# Interface mutations in a minibinder against a DUF3024 protein

The target is a DUF3024 domain-containing protein from Thermodesulfobacteriota.

Target sequence: MTLSEFEQKRIEKLFSGFCRERVPPHLHDQIRIEFRIKGNEVTLYESRPHYLDKSTWYSTPIARFKKDPKTESWQLYCADRNDKWHSYKGCPPALDIGKLLAQVKSDPTGIFWG

Starting 72-residue minibinder: MEELIRRYKEQVREYLKENREEIEREAREREGSYSPEDAYAAAIATFIARLPIYRKLPKKARRELYFDIVEQ

The two are predicted to dock like this:
Amino acid sequence: MTLSEFEQKRIEKLFSGFCRERVPPHLHDQIRIEFRIKGNEVTLYESRPHYLDKSTWYSTPIARFKKDPKTESWQLYCADRNDKWHSYKGCPPALDIGKLLAQVKSDPTGIFWG
Amino acid sequence: MEELIRRYKEQVREYLKENREEIEREAREREGSYSPEDAYAAAIATFIARLPIYRKLPKKARRELYFDIVEQ
Repeated sequence: MTLSEFEQKRIEKLFSGFCRERVPPHLHDQIRIEFRIKGNEVTLYESRPHYLDKSTWYSTPIARFKKDPKTESWQLYCADRNDKWHSYKGCPPALDIGKLLAQVKSDPTGIFWG
Repeated sequence: MEELIRRYKEQVREYLKENREEIEREAREREGSYSPEDAYAAAIATFIARLPIYRKLPKKARRELYFDIVEQ
């Protein structure tokens, strides 16, 4: 099941605000936080320019949010030591994706940001 | 780097042993929202994150500790 048009617009507003707030405009040449909505998933990325070629950027996934169509709850995922997606145990699934985004923002376990 | 990570793992494991009763209490408080296994993992994760030593580690090292200890 894909996200409804209303849900997608809410997520776009919420995540755009988060990504804009996380990086002040004067640092946009050095780091960007971006998101991508695909089906029932939202993924956050951190992008940085290559140190030898500033026109080339590389992206690292930070967090993934996946909606379970049966429960309609969102589950937060983090990268494990092999950079594979793993369910995040620091908070339970939530109906409101904003609660999970707040967990990524505060990062109480210290595994999303570095 | 590997020796530093090894020492921090040892320190974290000792810290968890010293605080086992409190961790179990916090795990029980979570059981309404989590499975018992997930509640325990969440409680351990909370205790690890309180350590100043953990907060000083690079992100890759924090992830390694988190998965070695929390996701057993």

All structures and binding effects described here are computed, and none is measured in the laboratory.

(1) The variant Y66->I/E71->D changes helix 4 of the starting design, which is the first incumbent. Binder Y66 lies against target T109 and I111 and hydrogen-bonds to the K89 backbone, while binder E71 touches target H86 and forms a salt bridge with K89. Predicted affinity falls. The complex cannot be modelled reliably, but isoleucine lacks the tyrosine hydroxyl and aspartate has less reach than glutamate, so either could contribute.

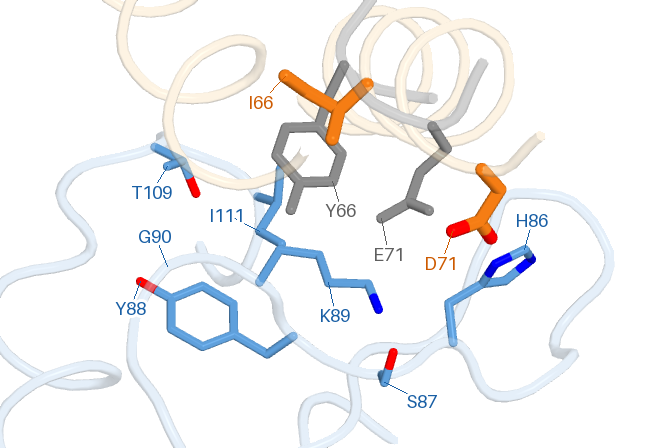
Y66->I/E71->D near target H86, K89, T109 and I111, with old side chains in gray, new ones in orange and target residues in blue. Each close-up shows one of several predicted models, with close polar atoms joined by dashes; the text counts only contacts that most of the models share.

(2) Y34->M/Y66->S replaces two binder tyrosines: Y34, in a loop resting on target C91 and P92, and Y66, beside target K89, T109 and I111. The variant underperforms badly in silico and has no dependable binding orientation. Serine would leave most of the ring's space empty, a plausible cost that cannot be separated here from the loop mutation.

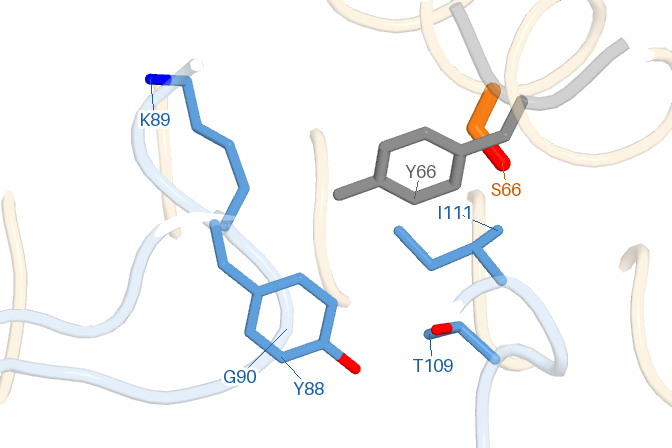
Y66->S, overlaid on the incumbent's pose, beside target K89, T109 and I111.

(3) In D38->E/Y54->T, the first mutation lengthens a helix 2 acid paired with target K89. The second replaces a helix 3 tyrosine that contacts target T109 and hydrogen-bonds to its backbone. The pair is computed to be strongly unfavorable, and its placement is uncertain. Because glutamate keeps the charge, the much shorter threonine is the likelier cause, although this remains an inference.

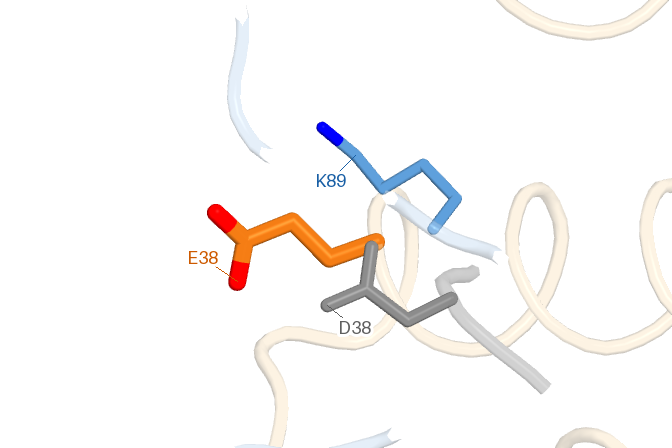
D38->E next to target K89.

(4) R62->M alters a helix 4 arginine that leans on target G110 and hydrogen-bonds to the backbone of G110 and W113. Predicted affinity drops. No trustworthy contacts emerge, but methionine retains much of the length without the charge or hydrogen-bond donors, which suggests that length alone is insufficient.

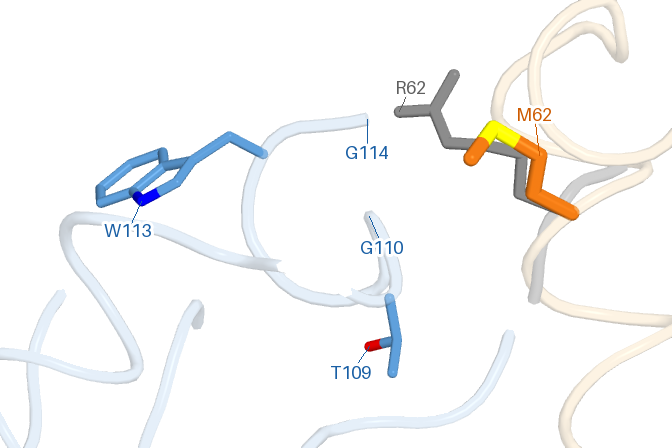
R62->M with target G110, W113 and G114.

(5) R62->V puts a short, branched side chain in place of the same partner of target G110 and W113. This variant also underperforms in silico, with no settled binding mode. Two differently shaped hydrophobic residues thus fare alike, pointing to a need for polarity or positive charge.

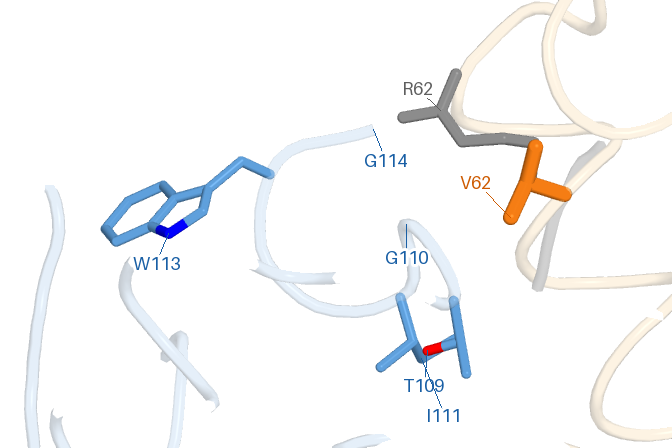
R62->V with target G110, I111, W113 and G114.

(6) A42->W/F67->R enlarges a helix 2 alanine that only grazes target K89 and replaces the helix 4 phenylalanine seated on target C78, A79, D80 and H86. Predicted affinity falls steeply. The modelled arrangement is unreliable; tryptophan may crowd the target loop, and arginine may be a poor substitute for a nonpolar ring against the strands.

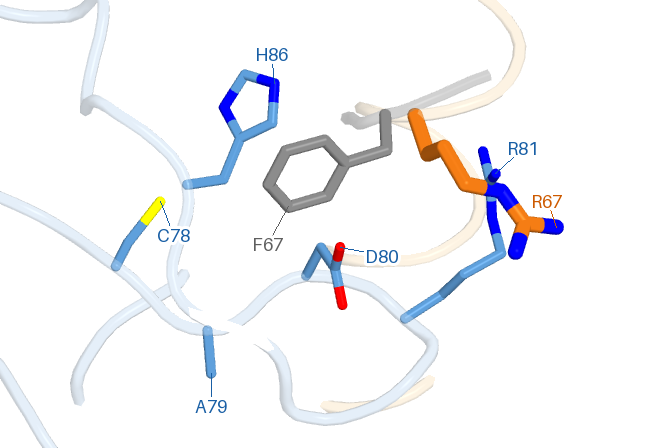
F67->R, overlaid on the incumbent's pose, near target C78, A79, D80 and H86.

(7) Y66->R changes only the tyrosine that spans target T109, I111 and the K89 backbone. The mutation is computed to be unfavorable and yields no well-defined complex. Arginine is long and can donate hydrogen bonds, so the result suggests that the aromatic ring matters, or that a charge is poorly accommodated here.

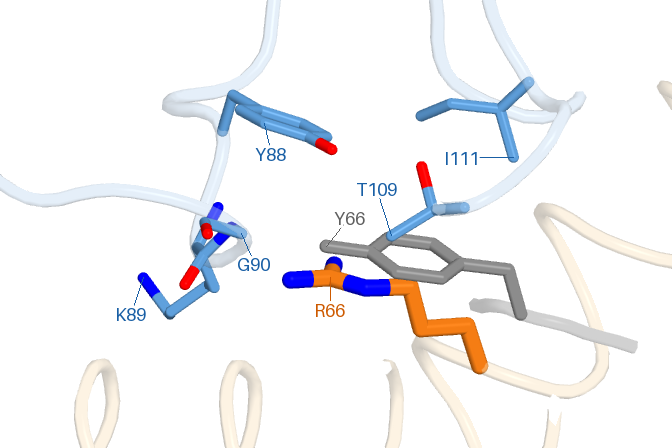
Y66->R, overlaid on the incumbent's pose, among target Y88, K89, T109 and I111.

(8) Y66->L/F67->R/D68->E alters three consecutive helix 4 residues, which respectively contact target K89, T109 and I111, cover the target strands around A79, and form a salt bridge with target R81. The variant falls far behind the incumbent in silico. Its contacts cannot be assigned, but removing both neighboring rings probably takes away much of the close fit.

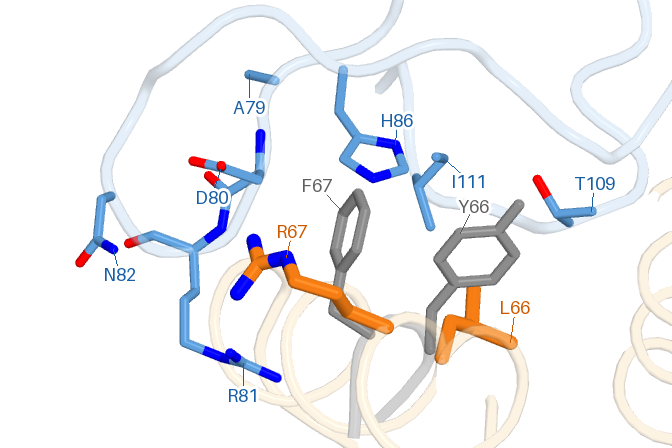
Y66->L/F67->R, overlaid on the incumbent's pose, with target A79, D80, H86, T109 and I111.

(9) Y34->L/K59->F/F67->L substitutes leucine for the rings on target C91 and P92 and on the target strands. It also replaces helix 4 residue K59, which runs along target F112, W113 and G114 and hydrogen-bonds to the F112 backbone. A large fall in predicted affinity follows, without a credible docked structure. Hydrophobic character alone apparently cannot replace this set of interactions.

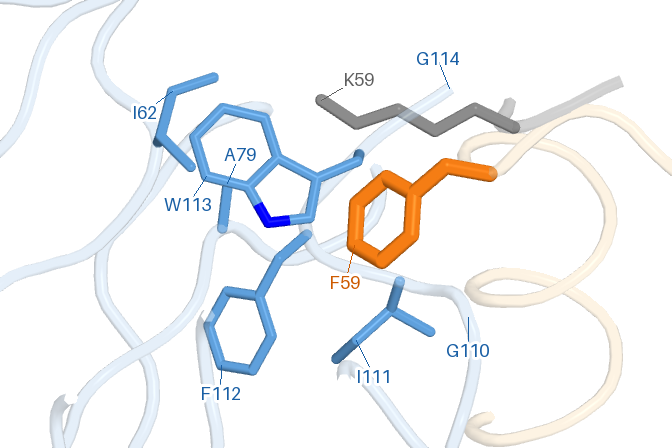
K59->F, overlaid on the incumbent's pose, beside target F112, W113 and G114.

(10) D38->Y/E71->D changes both binder acids that pair with target K89, of which E71 also touches target H86. Predicted affinity is essentially unchanged, and the incumbent stays. Binder Y38 hydrogen-bonds to target Q75 and spreads over K89, C91, P92 and P93. Binder D71 keeps its salt bridge but leaves target H86, and binder D68 loses its bridge to target R81. These gains and losses may cancel.

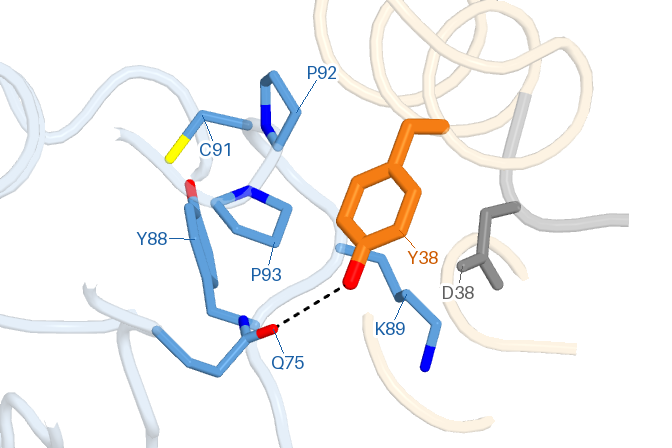
D38->Y with target Q75, K89, C91, P92 and P93.

(11) Y66->V/F67->D replaces the adjacent rings that rest, respectively, on target T109 and I111 and on target C78, A79, D80 and H86. The computed effect is strongly unfavorable, and the binder's position is unresolved. Both replacements offer less surface, and the new aspartate might also be repelled by target D80.

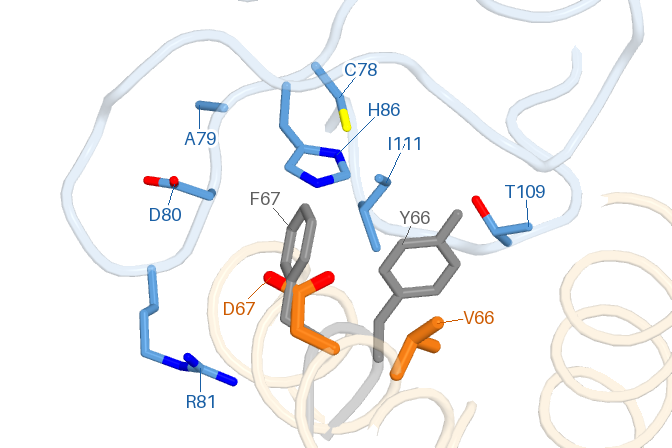
Y66->V/F67->D, overlaid on the incumbent's pose, near target C78, D80, H86, T109 and I111.

(12) R63->K exchanges one basic residue for another in helix 4, where the arginine contacts target A79 and I111 and forms a salt bridge with D83. Predicted affinity rises sharply, and the variant becomes the incumbent. Binder K63 hydrogen-bonds to the target A79 backbone and lies against D80. Elsewhere, binder Y34 gains a hydrogen bond to the target C91 backbone, and binder S33 and A45 reach target P92 and K89, respectively. Some contacts lapse, including the bridge from binder D68 to target R81. The slimmer lysine tip may fit the strand better and let the whole binder settle differently.

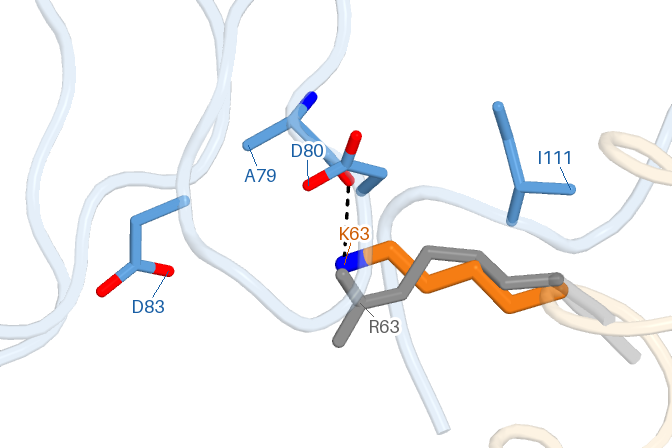
R63->K with target A79, D80, D83 and I111.

(13) D38->Y/A42->V enlarges two helix 2 residues facing target K89, which D38 contacts and A42 merely brushes. The variant underperforms the new incumbent by a wide margin in silico. Binder Y38 covers target K89, C91 and P92, and binder V42 meets target G90, but binder S33 and A41 lose their contacts and Y34 its hydrogen bond. Valine may hold the helix away from the target loop.

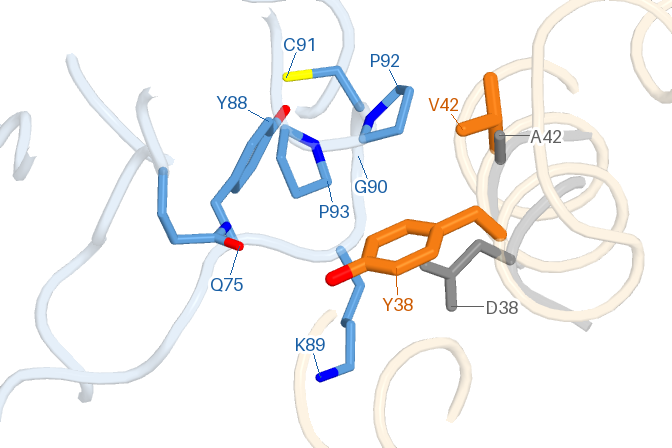
D38->Y/A42->V near target K89, G90, C91 and P92, with the old binder overlaid on the new pose.

(14) D38->Y/A41->G combines the same tyrosine with the removal of a helix 2 methyl group; both original residues contact target K89. This variant outperforms the incumbent in silico and replaces it. Binder Y38 hydrogen-bonds to target Q75 and lies across K89, C91, P92 and P93. Binder G41 makes little contact, but its neighbor A42 now forms a backbone-to-backbone hydrogen bond with target K89. Binder E37 and I48 also engage, while S33 and Y34 give up contacts. Glycine plausibly allows a closer approach, although neither mutation is tested alone.

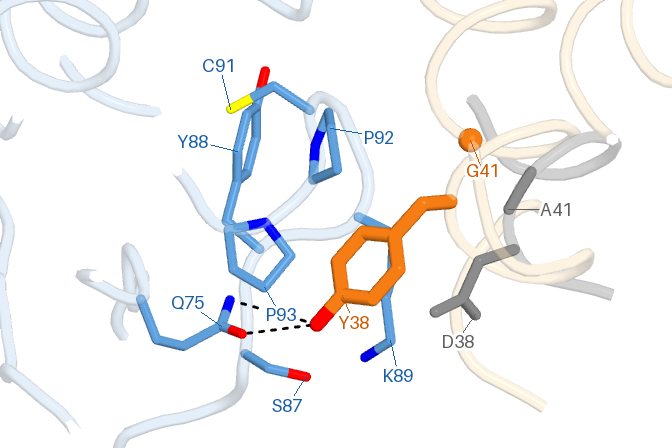
D38->Y/A41->G near target Q75, K89, P92 and P93, with the old binder overlaid on the new pose.

(15) Y34->M/R62->K/D68->E changes the loop tyrosine on target P92, the arginine bonded to the backbone of target G110 and W113, and a helix 4 acid now without a steady partner. Predicted affinity rises, and all three mutations are carried forward. Binder M34 still touches target P92, binder K62 rests on target G114 without the arginine's hydrogen bonds, and binder E68 remains free. Binder K63, Y66 and F67 gain contacts with target D80, C78 and I111, respectively. Helix 4 may therefore sit more snugly, with lysine preserving the charge that methionine and valine lack at position 62, but no single mutation can be credited.

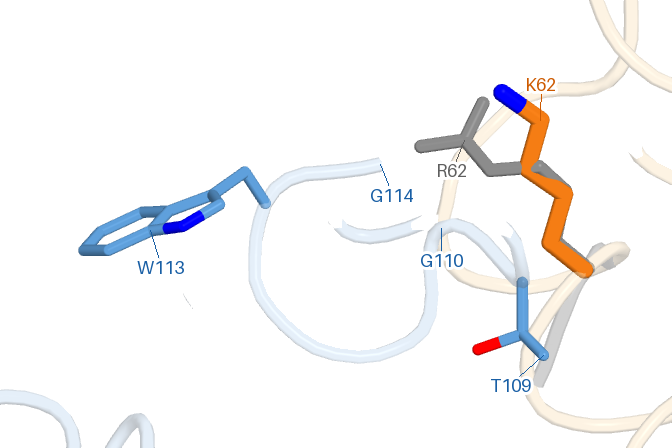
R62->K with target G110, W113 and G114.

(16) A42->V adds bulk to the helix 2 residue whose backbone bonds to that of target K89. The mutation is computed to be unfavorable. Valine loses that bond and only skims the target loop from K89 to P92, suggesting that a branched side chain keeps the two backbones apart.

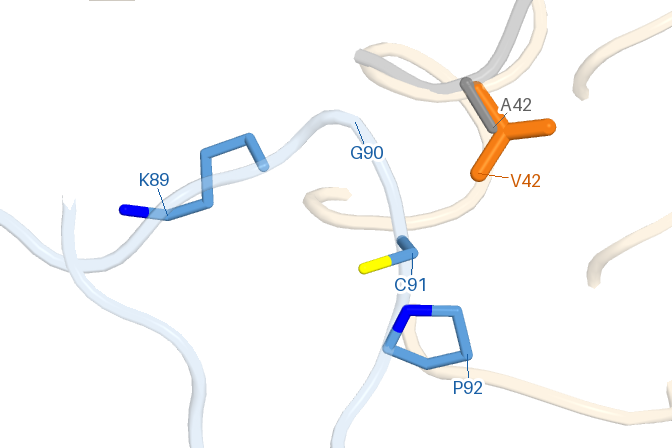
A42->V beside target K89, G90, C91 and P92.

(17) A42->V/E71->D alters two partners of target K89, one bonded to its backbone and the other paired with its charge. Predicted affinity falls substantially. Binder V42 contacts target K89 without the backbone bond, while binder D71 keeps the salt bridge and adds a hydrogen bond to target H86. Binder E37 disengages, and Y38 trades its packing on target C91 and P92 for hydrogen bonds to the Y88 and C91 backbone. The deficit exceeds that of valine alone, so the shorter acid appears to add a cost in this setting.

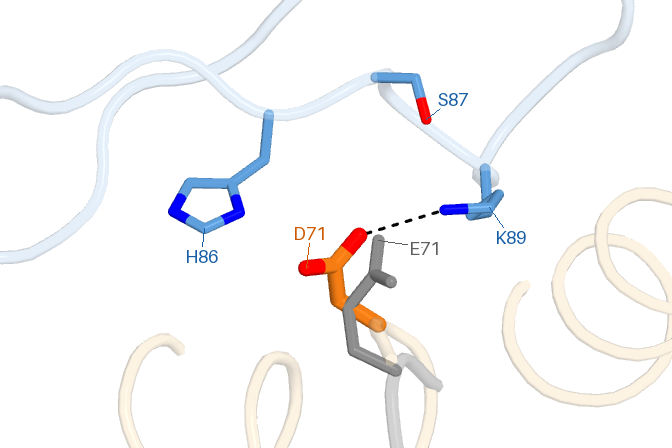
E71->D with target H86, S87 and K89.

(18) R55->G/I69->L/E71->D shortens the acid paired with target K89 and changes two residues, in helices 3 and 4, that have no persistent target contact. The variant underperforms markedly in silico. The salt bridge survives and binder Y38 gains bonds to the target backbone, but binder A42 loses its backbone bond, and E37 and I48 lose their contacts. Glycine might loosen helix 3, or aspartate might shift the binder; the contacts do not identify the cause.

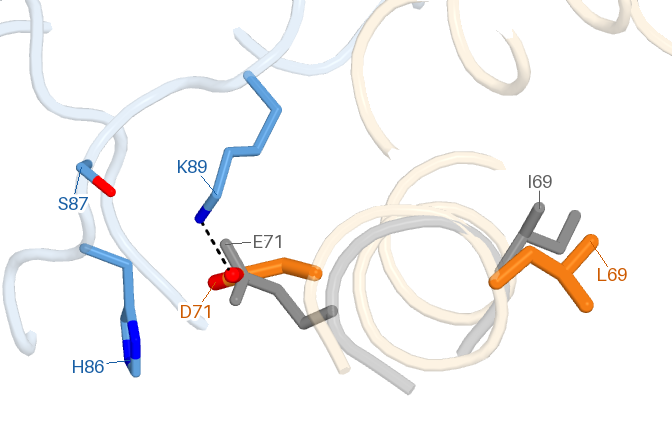
I69->L/E71->D with target H86, S87 and K89.

The best design overall is variant 15, which carries Y34->M/D38->Y/A41->G/R62->K/R63->K/D68->E. Its predicted affinity is far above that of the starting design, and its interface is modelled with confidence.

Final sequence: MEELIRRYKEQVREYLKENREEIEREAREREGSMSPEYAYGAAIATFIARLPIYRKLPKKAKKELYFEIVEQ

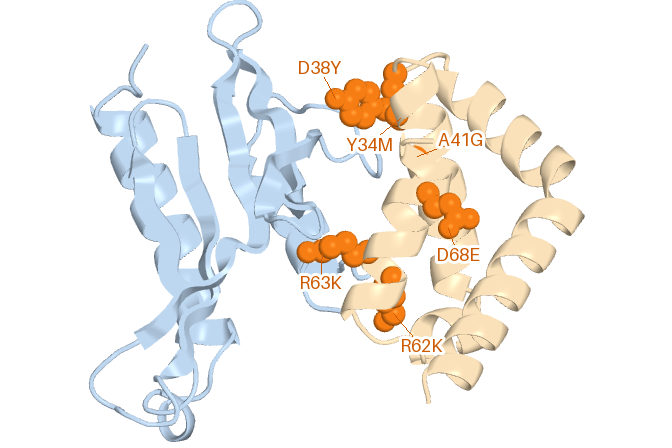
The whole final complex, with the target in pale blue, the binder in pale orange and side chains that differ from the start as orange spheres.

The predictions favor a binder whose helix 4 presents two aromatic residues: Y66 against target C78, Y88, T109, I111 and the K89 backbone, and F67 against the target strands. Every variant replacing either underperforms in silico, although only Y66 is changed alone. Basic residues are favored beside them, with binder K59 and K62 near target G114 and binder K63 bonded to the target A79 backbone. Lysine in place of arginine at position 63 is the only predicted gain traceable to a single mutation.

Along the target loop from K89 to P93, the predictions favor a broad tyrosine at binder position 38 together with small residues, G41 and A42, that appear to let the backbones meet. They also support keeping binder E71 for target K89 and, less directly, binder Y54 for target T109. The changes they disfavor include bulk at position 42, methionine or valine at 62, and nonaromatic residues at 66 and 67. Overall, the modelled interface seems to reward close fit and hydrogen bonds to the target backbone more than the retention of every salt bridge, since those to target R81 and D83 are absent from the best design.